# Fitting a minibinder to methylglyoxal synthase

This site on bacterial methylglyoxal synthase poses a problem of mixed chemistry. Its helices expose leucines, alanines and glycines among charged side chains, with a loop running alongside. A binder has to cover the nonpolar surface without cutting polar groups off from water and leaving them unpaired.

Target sequence: MELTKNIAIVAHDNCKKTMLEFVDCHFDILVNHNLYGTGTTGSMVEKLLFEKEDAAGATQFAGVHKMKSGPLGGDQQLGGLIADGKIDVLLFFWDPMEPQPHDVDVKALLRLAVLYNIPTASNRSSADFLISSPLFNSEYTIAECRYGK

Starting binder: GYTEEDLFEIEKEVANAIKRTKNPEIKQKGINTFWYLTKGYYEGADIDVLVEEMKRLLAKILAQ

Predicted starting complex, target first:
Amino acid sequence: MELTKNIAIVAHDNCKKTMLEFVDCHFDILVNHNLYGTGTTGSMVEKLLFEKEDAAGATQFAGVHKMKSGPLGGDQQLGGLIADGKIDVLLFFWDPMEPQPHDVDVKALLRLAVLYNIPTASNRSSADFLISSPLFNSEYTIAECRYGK
Amino acid sequence: GYTEEDLFEIEKEVANAIKRTKNPEIKQKGINTFWYLTKGYYEGADIDVLVEEMKRLLAKILAQ
Repeated sequence: MELTKNIAIVAHDNCKKTMLEFVDCHFDILVNHNLYGTGTTGSMVEKLLFEKEDAAGATQFAGVHKMKSGPLGGDQQLGGLIADGKIDVLLFFWDPMEPQPHDVDVKALLRLAVLYNIPTASNRSSADFLISSPLFNSEYTIAECRYGK
Repeated sequence: GYTEEDLFEIEKEVANAIKRTKNPEIKQKGINTFWYLTKGYYEGADIDVLVEEMKRLLAKILAQ
């Protein structure tokens, strides 16, 4: 993966506040990368980052690539981007208390992330570790997924 | 019958083939089918059927 990362940002409704807190905390890093977001999450992240950049007197942030909401096919769009090699990092804060018709979509998406060996964070602490890693700030070659003997 | 390890191994082959495919139409059709079959596992589909469908998908991608 290149120095500029393609970062997918997805949060279930009850995780959106935590995701926005993460984005606010790391705004100075995130504005330098290509962000992909589903539905409402994508729009909320975009608004926050434009507001933060305006307050800092900067104009470098290009916005968020917005996908459909998960129920409208956003998980399929994201899965397609992963399979096409367009996503370097997956930030997916999912809610274990919300049994959705798309629970299969969550599992399928995470399975694809394993198959393509994409760095993935499903909670605030893991996301903090990931974005703070020296490996995130480098050109990193993803190792092939190995399974079995 | 096929095992879950057999399924994961063919899934890795399909994932690599999709990544390497240069034809946009073949790549997009491959992605759509791959996503559908991946969901099928979590929907309780028969592993033997999934492995055979993955093999068919791989063959279609590689035939191009």

The binder has 64 residues, and every target residue discussed here has a higher number than that. On binder helix 1, F8, E11 and A15 meet the target around R111, L115, Y116 and the loop. On helix 2, the face running from K27 to E43 covers the target's helical segments D75 to D84 and V104 to Y116.

All structures and outcomes here come from computation, not from measurement. Each mutant is made from the best design so far and compared with it.

## 1. E11A

With E11A, predicted binding is greatly reduced. Binder E11 forms a salt bridge with target R111 and rests against L115. Alanine has neither the charge nor the reach, and the mutant cannot be placed reliably on the target. The lost ion pair is a likely cause, though packing may also matter. E11 stays.

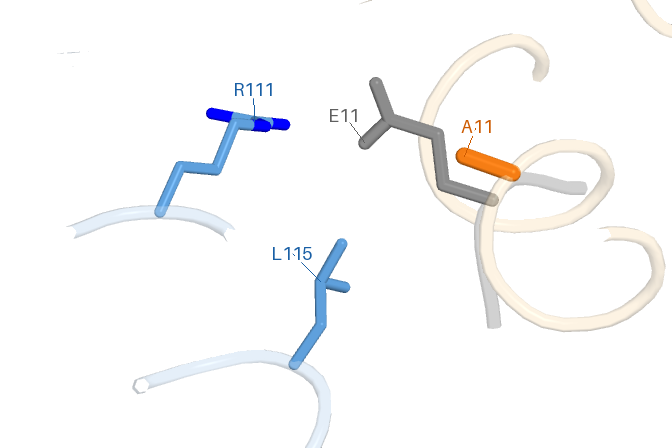
E11A is shown with the old side chain in gray, the new one in orange, and target R111 and L115 in blue. Here and below, any dashes link polar atoms that lie close in one sampled model; the text goes by what most predictions agree on, which may be fewer bonds.

## 2. E9Q

E9Q leaves predicted binding essentially unchanged. On helix 1, the glutamate only grazes target Y147, whereas glutamine makes a hydrogen bond to its backbone. Such a bond may simply replace one to water, for little net gain. The mutation is not kept.

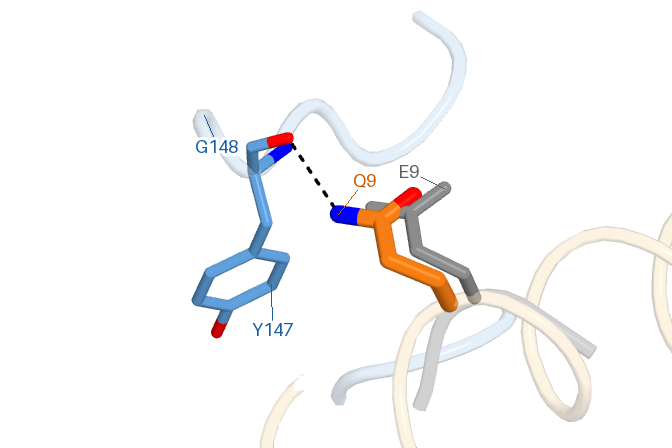
E9Q is shown beside target Y147 and G148.

## 3. F34Y+Y42D

The pair F34Y+Y42D sharply reduces predicted binding. On helix 2, F34 lies against target L112 and Y116, while Y42 covers V104, K107, A108 and R111 and hydrogen-bonds to that arginine. No dependable model of the mutant complex emerges. Aspartate removes a broad ring, and tyrosine adds a hydroxyl to a nonpolar contact, so either or both could be responsible. Both are dropped.

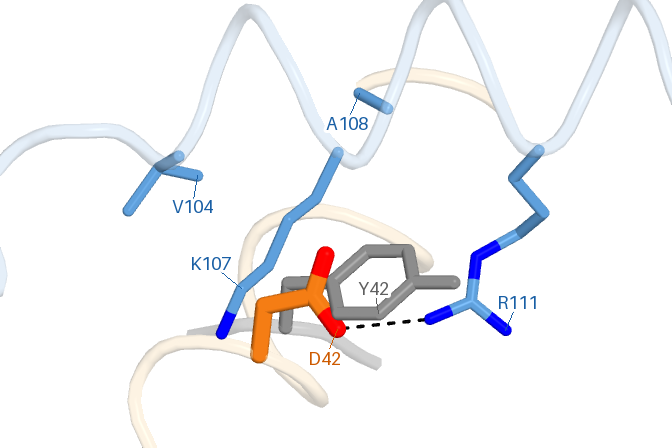
Y42D is shown with target V104, K107, A108 and R111.

## 4. I18K

Predicted binding is greatly reduced by I18K. On helix 1, I18 touches target A83, but the lysine mutant has no convincing bound arrangement. A long, flexible, charged side chain may fit this spot poorly, even with target D84 nearby. The starting binder remains the best design so far.

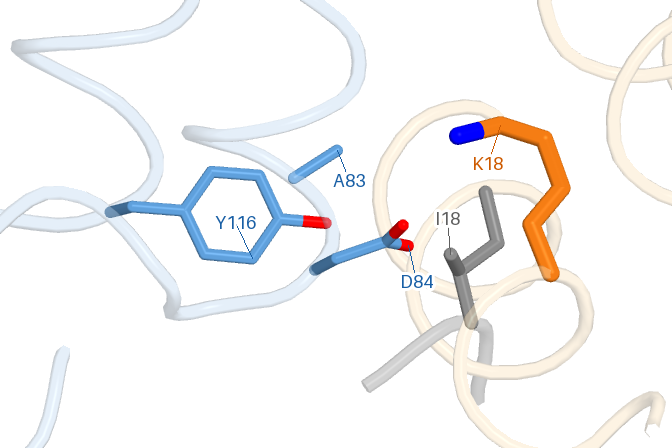
I18K appears with target A83, D84 and Y116.

## 5. I31Y

I31Y improves predicted binding. From helix 2, isoleucine reaches target G80 and A83. Tyrosine keeps these contacts, extends to Q76, G79 and L112, and hydrogen-bonds to the backbone of Q76 and G80. Glycines leave a helix backbone accessible, which probably suits a flat ring with a polar tip.

Elsewhere, binder K19 gains contact with target Y116 as F34 loses it, and binder I18 eases away from A83. I31Y is carried forward.

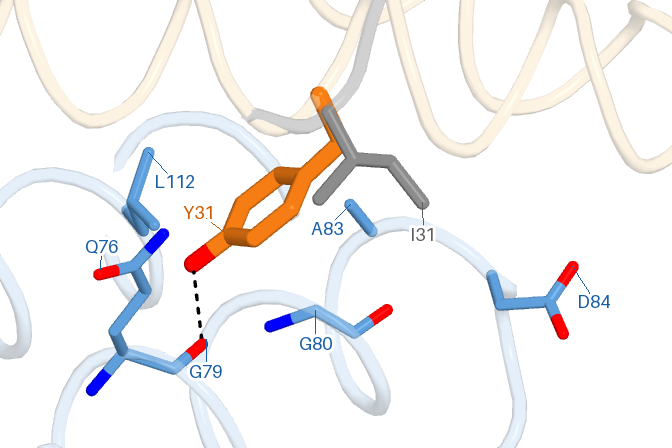
I31Y is shown against target Q76, G79, G80, A83 and L112.

## 6. K12I

Predicted binding is improved with K12I. The helix 1 lysine only brushes target L115, C145 and Y147, whereas isoleucine settles against C145 and Y147 in the loop. Binder E5 also comes to rest on Y147. A branched hydrocarbon seems a better partner for the cysteine and aromatic ring than a mobile, charged chain. The best design so far now carries K12I+I31Y.

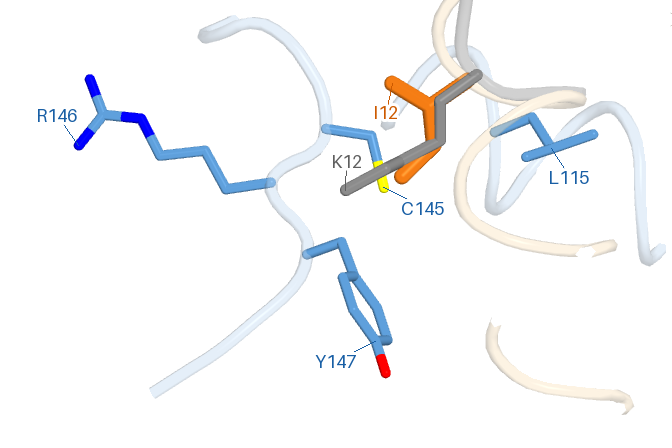
K12I appears beside target L115, C145, R146 and Y147.

## 7. I18M

I18M reduces predicted binding. Both side chains make only glancing contact with target A83 and Y116, so the local contacts do not explain the result. Farther away, binder K19, K27 and Y31 lose their packing on target Y116, D84 and L112, respectively. Together with I18K, this suggests that compact isoleucine seats the binder better than a longer, flexible chain. I18 is retained.

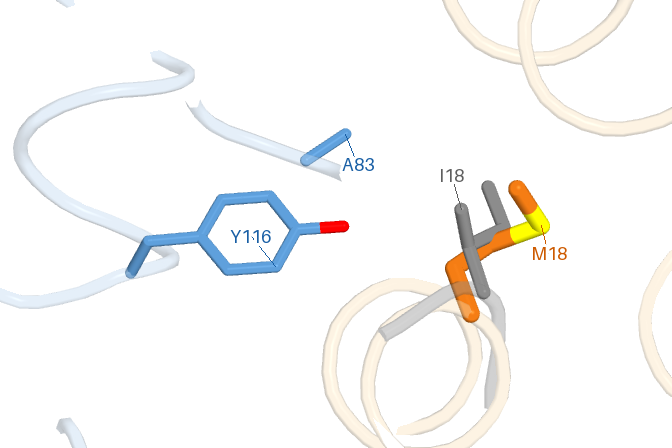
I18M is shown near target A83 and Y116.

## 8. N16R+K29E

With N16R+K29E, predicted binding is about the same. Binder N16 already touches target E144, and arginine adds a salt bridge to it and a hydrogen bond to the C145 backbone. Binder position 29 has no lasting target contact in either form. The costs of ordering and desolvating arginine may offset its new bonds, although the two mutations cannot be separated. Neither is kept.

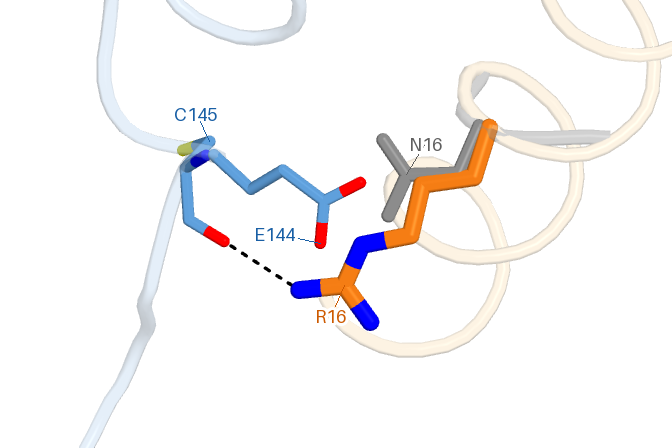
N16R is shown with target E144 and C145.

## 9. E43M

E43M makes no appreciable difference to predicted binding. Glutamate and methionine both lean on target V104 from helix 2, so this contact apparently needs no charge and gains little from a greasier chain. E43 stays.

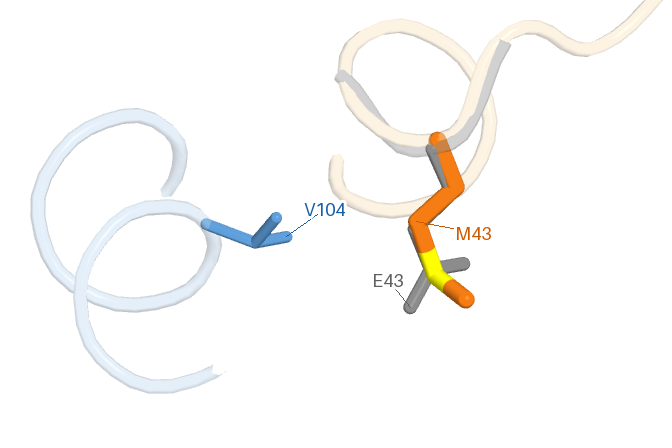
E43M appears next to target V104.

## 10. Y42F

Predicted binding holds steady with Y42F. Phenylalanine covers target V104, K107, A108 and R111 as tyrosine does, but gives up the hydrogen bond to R111. Binder F8 meanwhile gains contact with that arginine. The ring appears to matter more than its hydroxyl. The best design so far stays as it is.

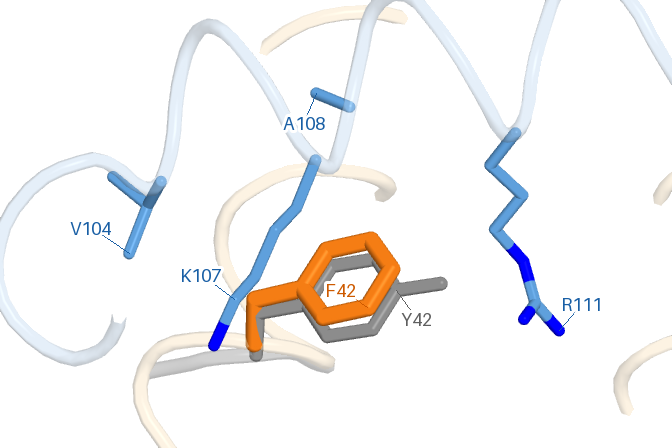
Y42F is shown against target V104, K107, A108 and R111.

## 11. T38W+Y41R

T38W+Y41R greatly reduces predicted binding. Binder T38 touches target A108 and R111, and tryptophan adds L112, L115 and a hydrogen bond to the A108 backbone. At binder position 41, arginine still lies against target R111, as tyrosine does, but brings two positive charges together.

Although binder N32 gains a hydrogen bond to target Q76, helix 1 loosens: E5, F8 and E11 lose packing on target Y147, C145 and L115, respectively. Crowding, charge repulsion or both could be at fault, and the pair is discarded.

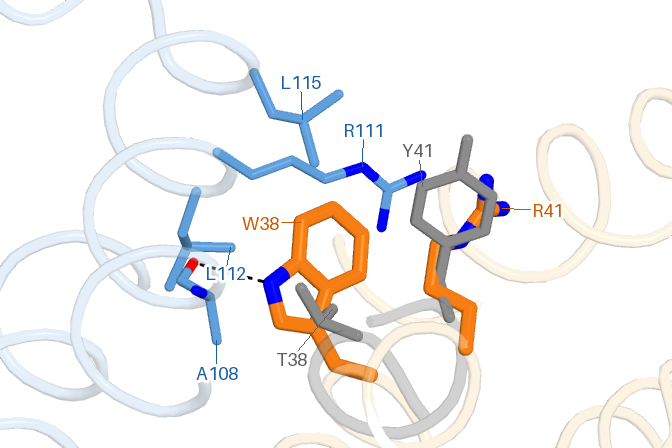
T38W+Y41R is shown with target A108, R111, L112 and L115.

## 12. T38I+Y42F

With T38I+Y42F, predicted binding is improved. Isoleucine keeps threonine's contacts with target A108 and R111 and also reaches L112. Phenylalanine again preserves the ring contacts without the hydrogen bond to R111.

Because Y42F alone is neutral in the same background, the gain probably comes from T38I, which keeps threonine's branched shape while replacing its hydroxyl with hydrocarbon. Both mutations are carried forward.

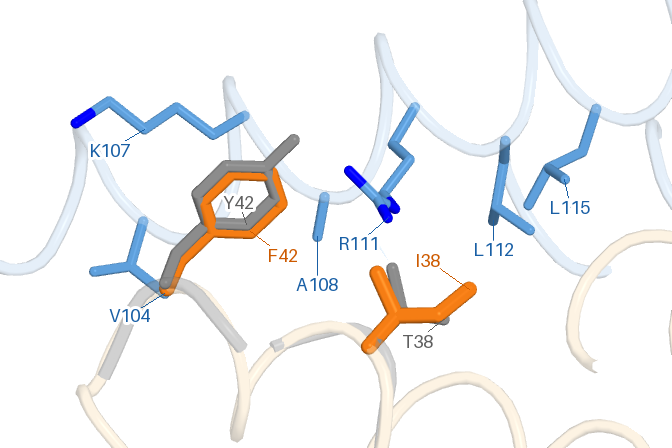
T38I+Y42F appears with target V104, K107, A108, R111, L112 and L115.

## 13. Y31I

The reversion Y31I reduces predicted binding. Isoleucine touches target G80, A83 and D84, but loses the backbone hydrogen bonds and the reach to Q76, G79 and L112. Binder I18, F34 and W35 pick up some packing, while K19 leaves target Y116, I38 leaves L112, and W35 loses its hydrogen bond to Q76. Tyrosine is thus favored in this background too, and it stays.

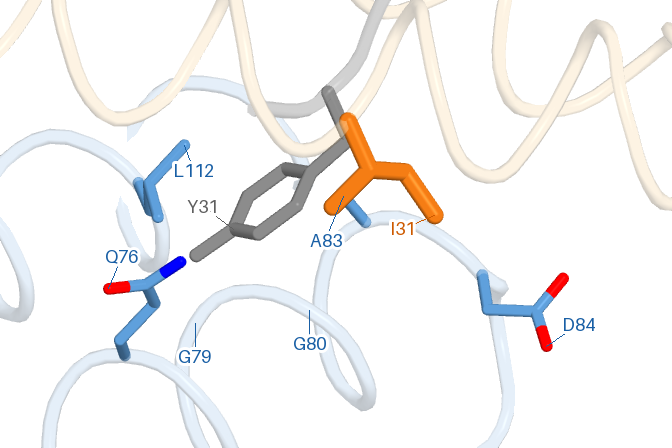
Y31I is shown against target Q76, G79, G80, A83, D84 and L112.

## 14. N16G

N16G leaves predicted binding much as it is. In this design, binder N16 only skims target E144, and glycine makes no sustained contact. The position seems to contribute little, consistent with the mutant containing N16R. N16 is retained.

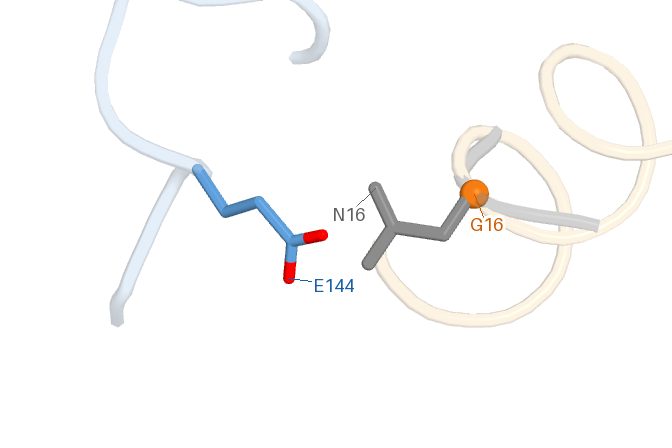
N16G is shown near target E144.

## 15. R20K

Predicted binding is effectively unchanged by R20K. From helix 1, either side chain forms a salt bridge with target E144, so the swap preserves the chemistry. It is not adopted.

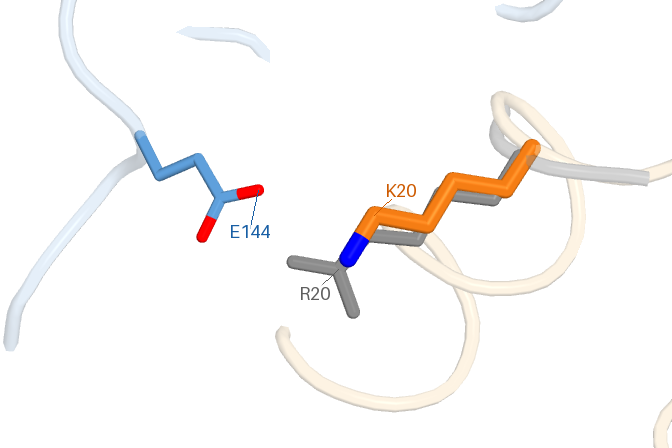
R20K appears beside target E144.

## 16. R20Y

With R20Y, predicted binding stays about level. A hydrogen bond from tyrosine replaces the salt bridge to target E144. A positive charge therefore seems dispensable here, perhaps because water weakens the ion pair. R20 stays.

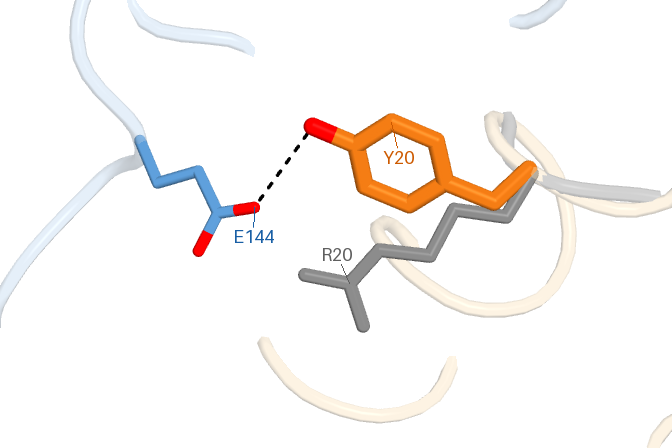
R20Y is shown with target E144.

## 17. I38F

I38F greatly reduces predicted binding. Phenylalanine retains target A108, R111 and L112 and adds L115. However, binder E11 loses its packing on L115, Y31 loses L112, and W35 loses its hydrogen bond to Q76.

The ring probably wedges its neighbors away from the target. Tryptophan may do the same in T38W+Y41R, where E11 also loses L115. I38 is kept.

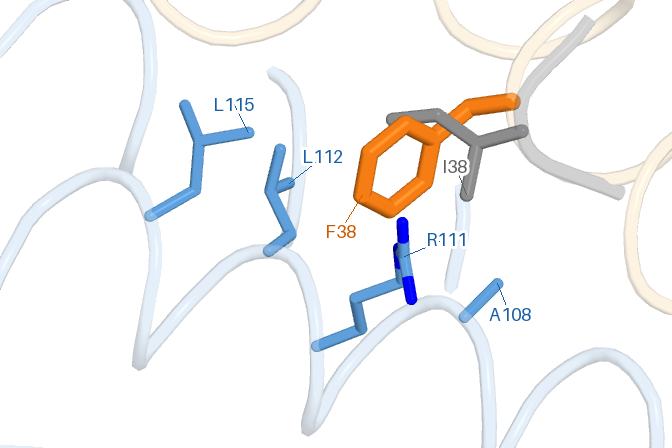
I38F is shown among target A108, R111, L112 and L115.

## 18. W35H

Predicted binding is reduced with W35H. Binder W35 spans target D75, Q76, A108 and L112 and hydrogen-bonds to Q76. Histidine touches only Q76, and a new hydrogen bond from binder N32 to that residue does not make up the difference. The smaller ring seems unable to bridge the two helical segments, and W35 is retained.

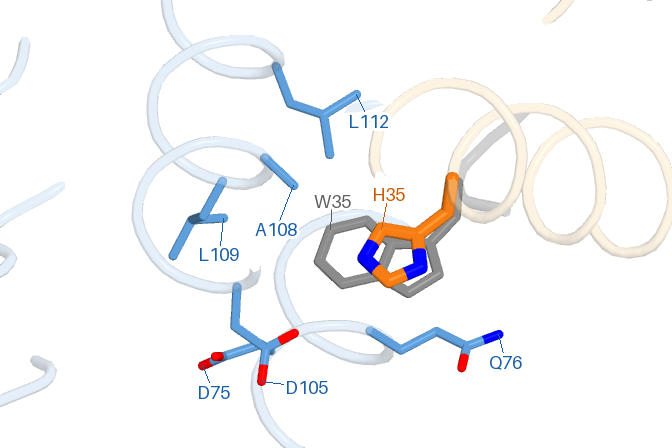
W35H appears with target D75, Q76, D105, A108, L109 and L112.

## The resulting design

The best design overall carries K12I+I31Y+T38I+Y42F. Its predicted binding is greatly improved over the start, and its interface is modelled with confidence.

Final binder: GYTEEDLFEIEIEVANAIKRTKNPEIKQKGYNTFWYLIKGYFEGADIDVLVEEMKRLLAKILAQ

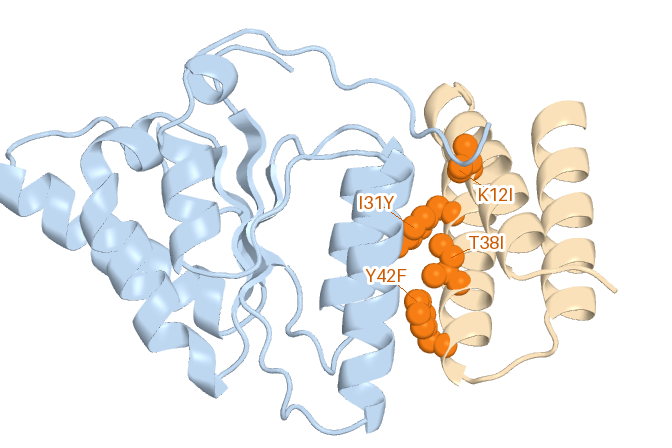
The whole final complex shows the target in pale blue and the binder in pale orange, with orange spheres for the side chains changed by K12I+I31Y+T38I+Y42F.

## What this target wants from a binder

On binder helix 2, the predictions favor side chains matched to the space available. Tyrosine at 31 covers the target's glycine patch and bonds to its backbone, while tryptophan at 35 reaches from target Q76 across to L112. Position 38 suits a medium-sized, branched, nonpolar residue such as isoleucine. At 42, either phenylalanine or tyrosine supplies a ring to lie over target V104 to R111.

On helix 1, they favor glutamate at 11 to pair with target R111, isoleucine at 12 against the loop at C145, and isoleucine at 18. Binder F8, A15, K27 and K39 also contact the target, but their preferences are untested. The substitutions tried at binder positions 9, 16, 20, 29 and 43 bring no clear predicted gain, even when they add polar bonds.

The predictions argue against trimming E11 or W35, putting a long flexible chain at 18, or forcing an aromatic ring into 38. Aspartate at 42 and arginine at 41, beside target R111, are also suspect, although each appears only in a double mutant. An added contact is most likely to help when the neighboring residues can keep their hold on the target.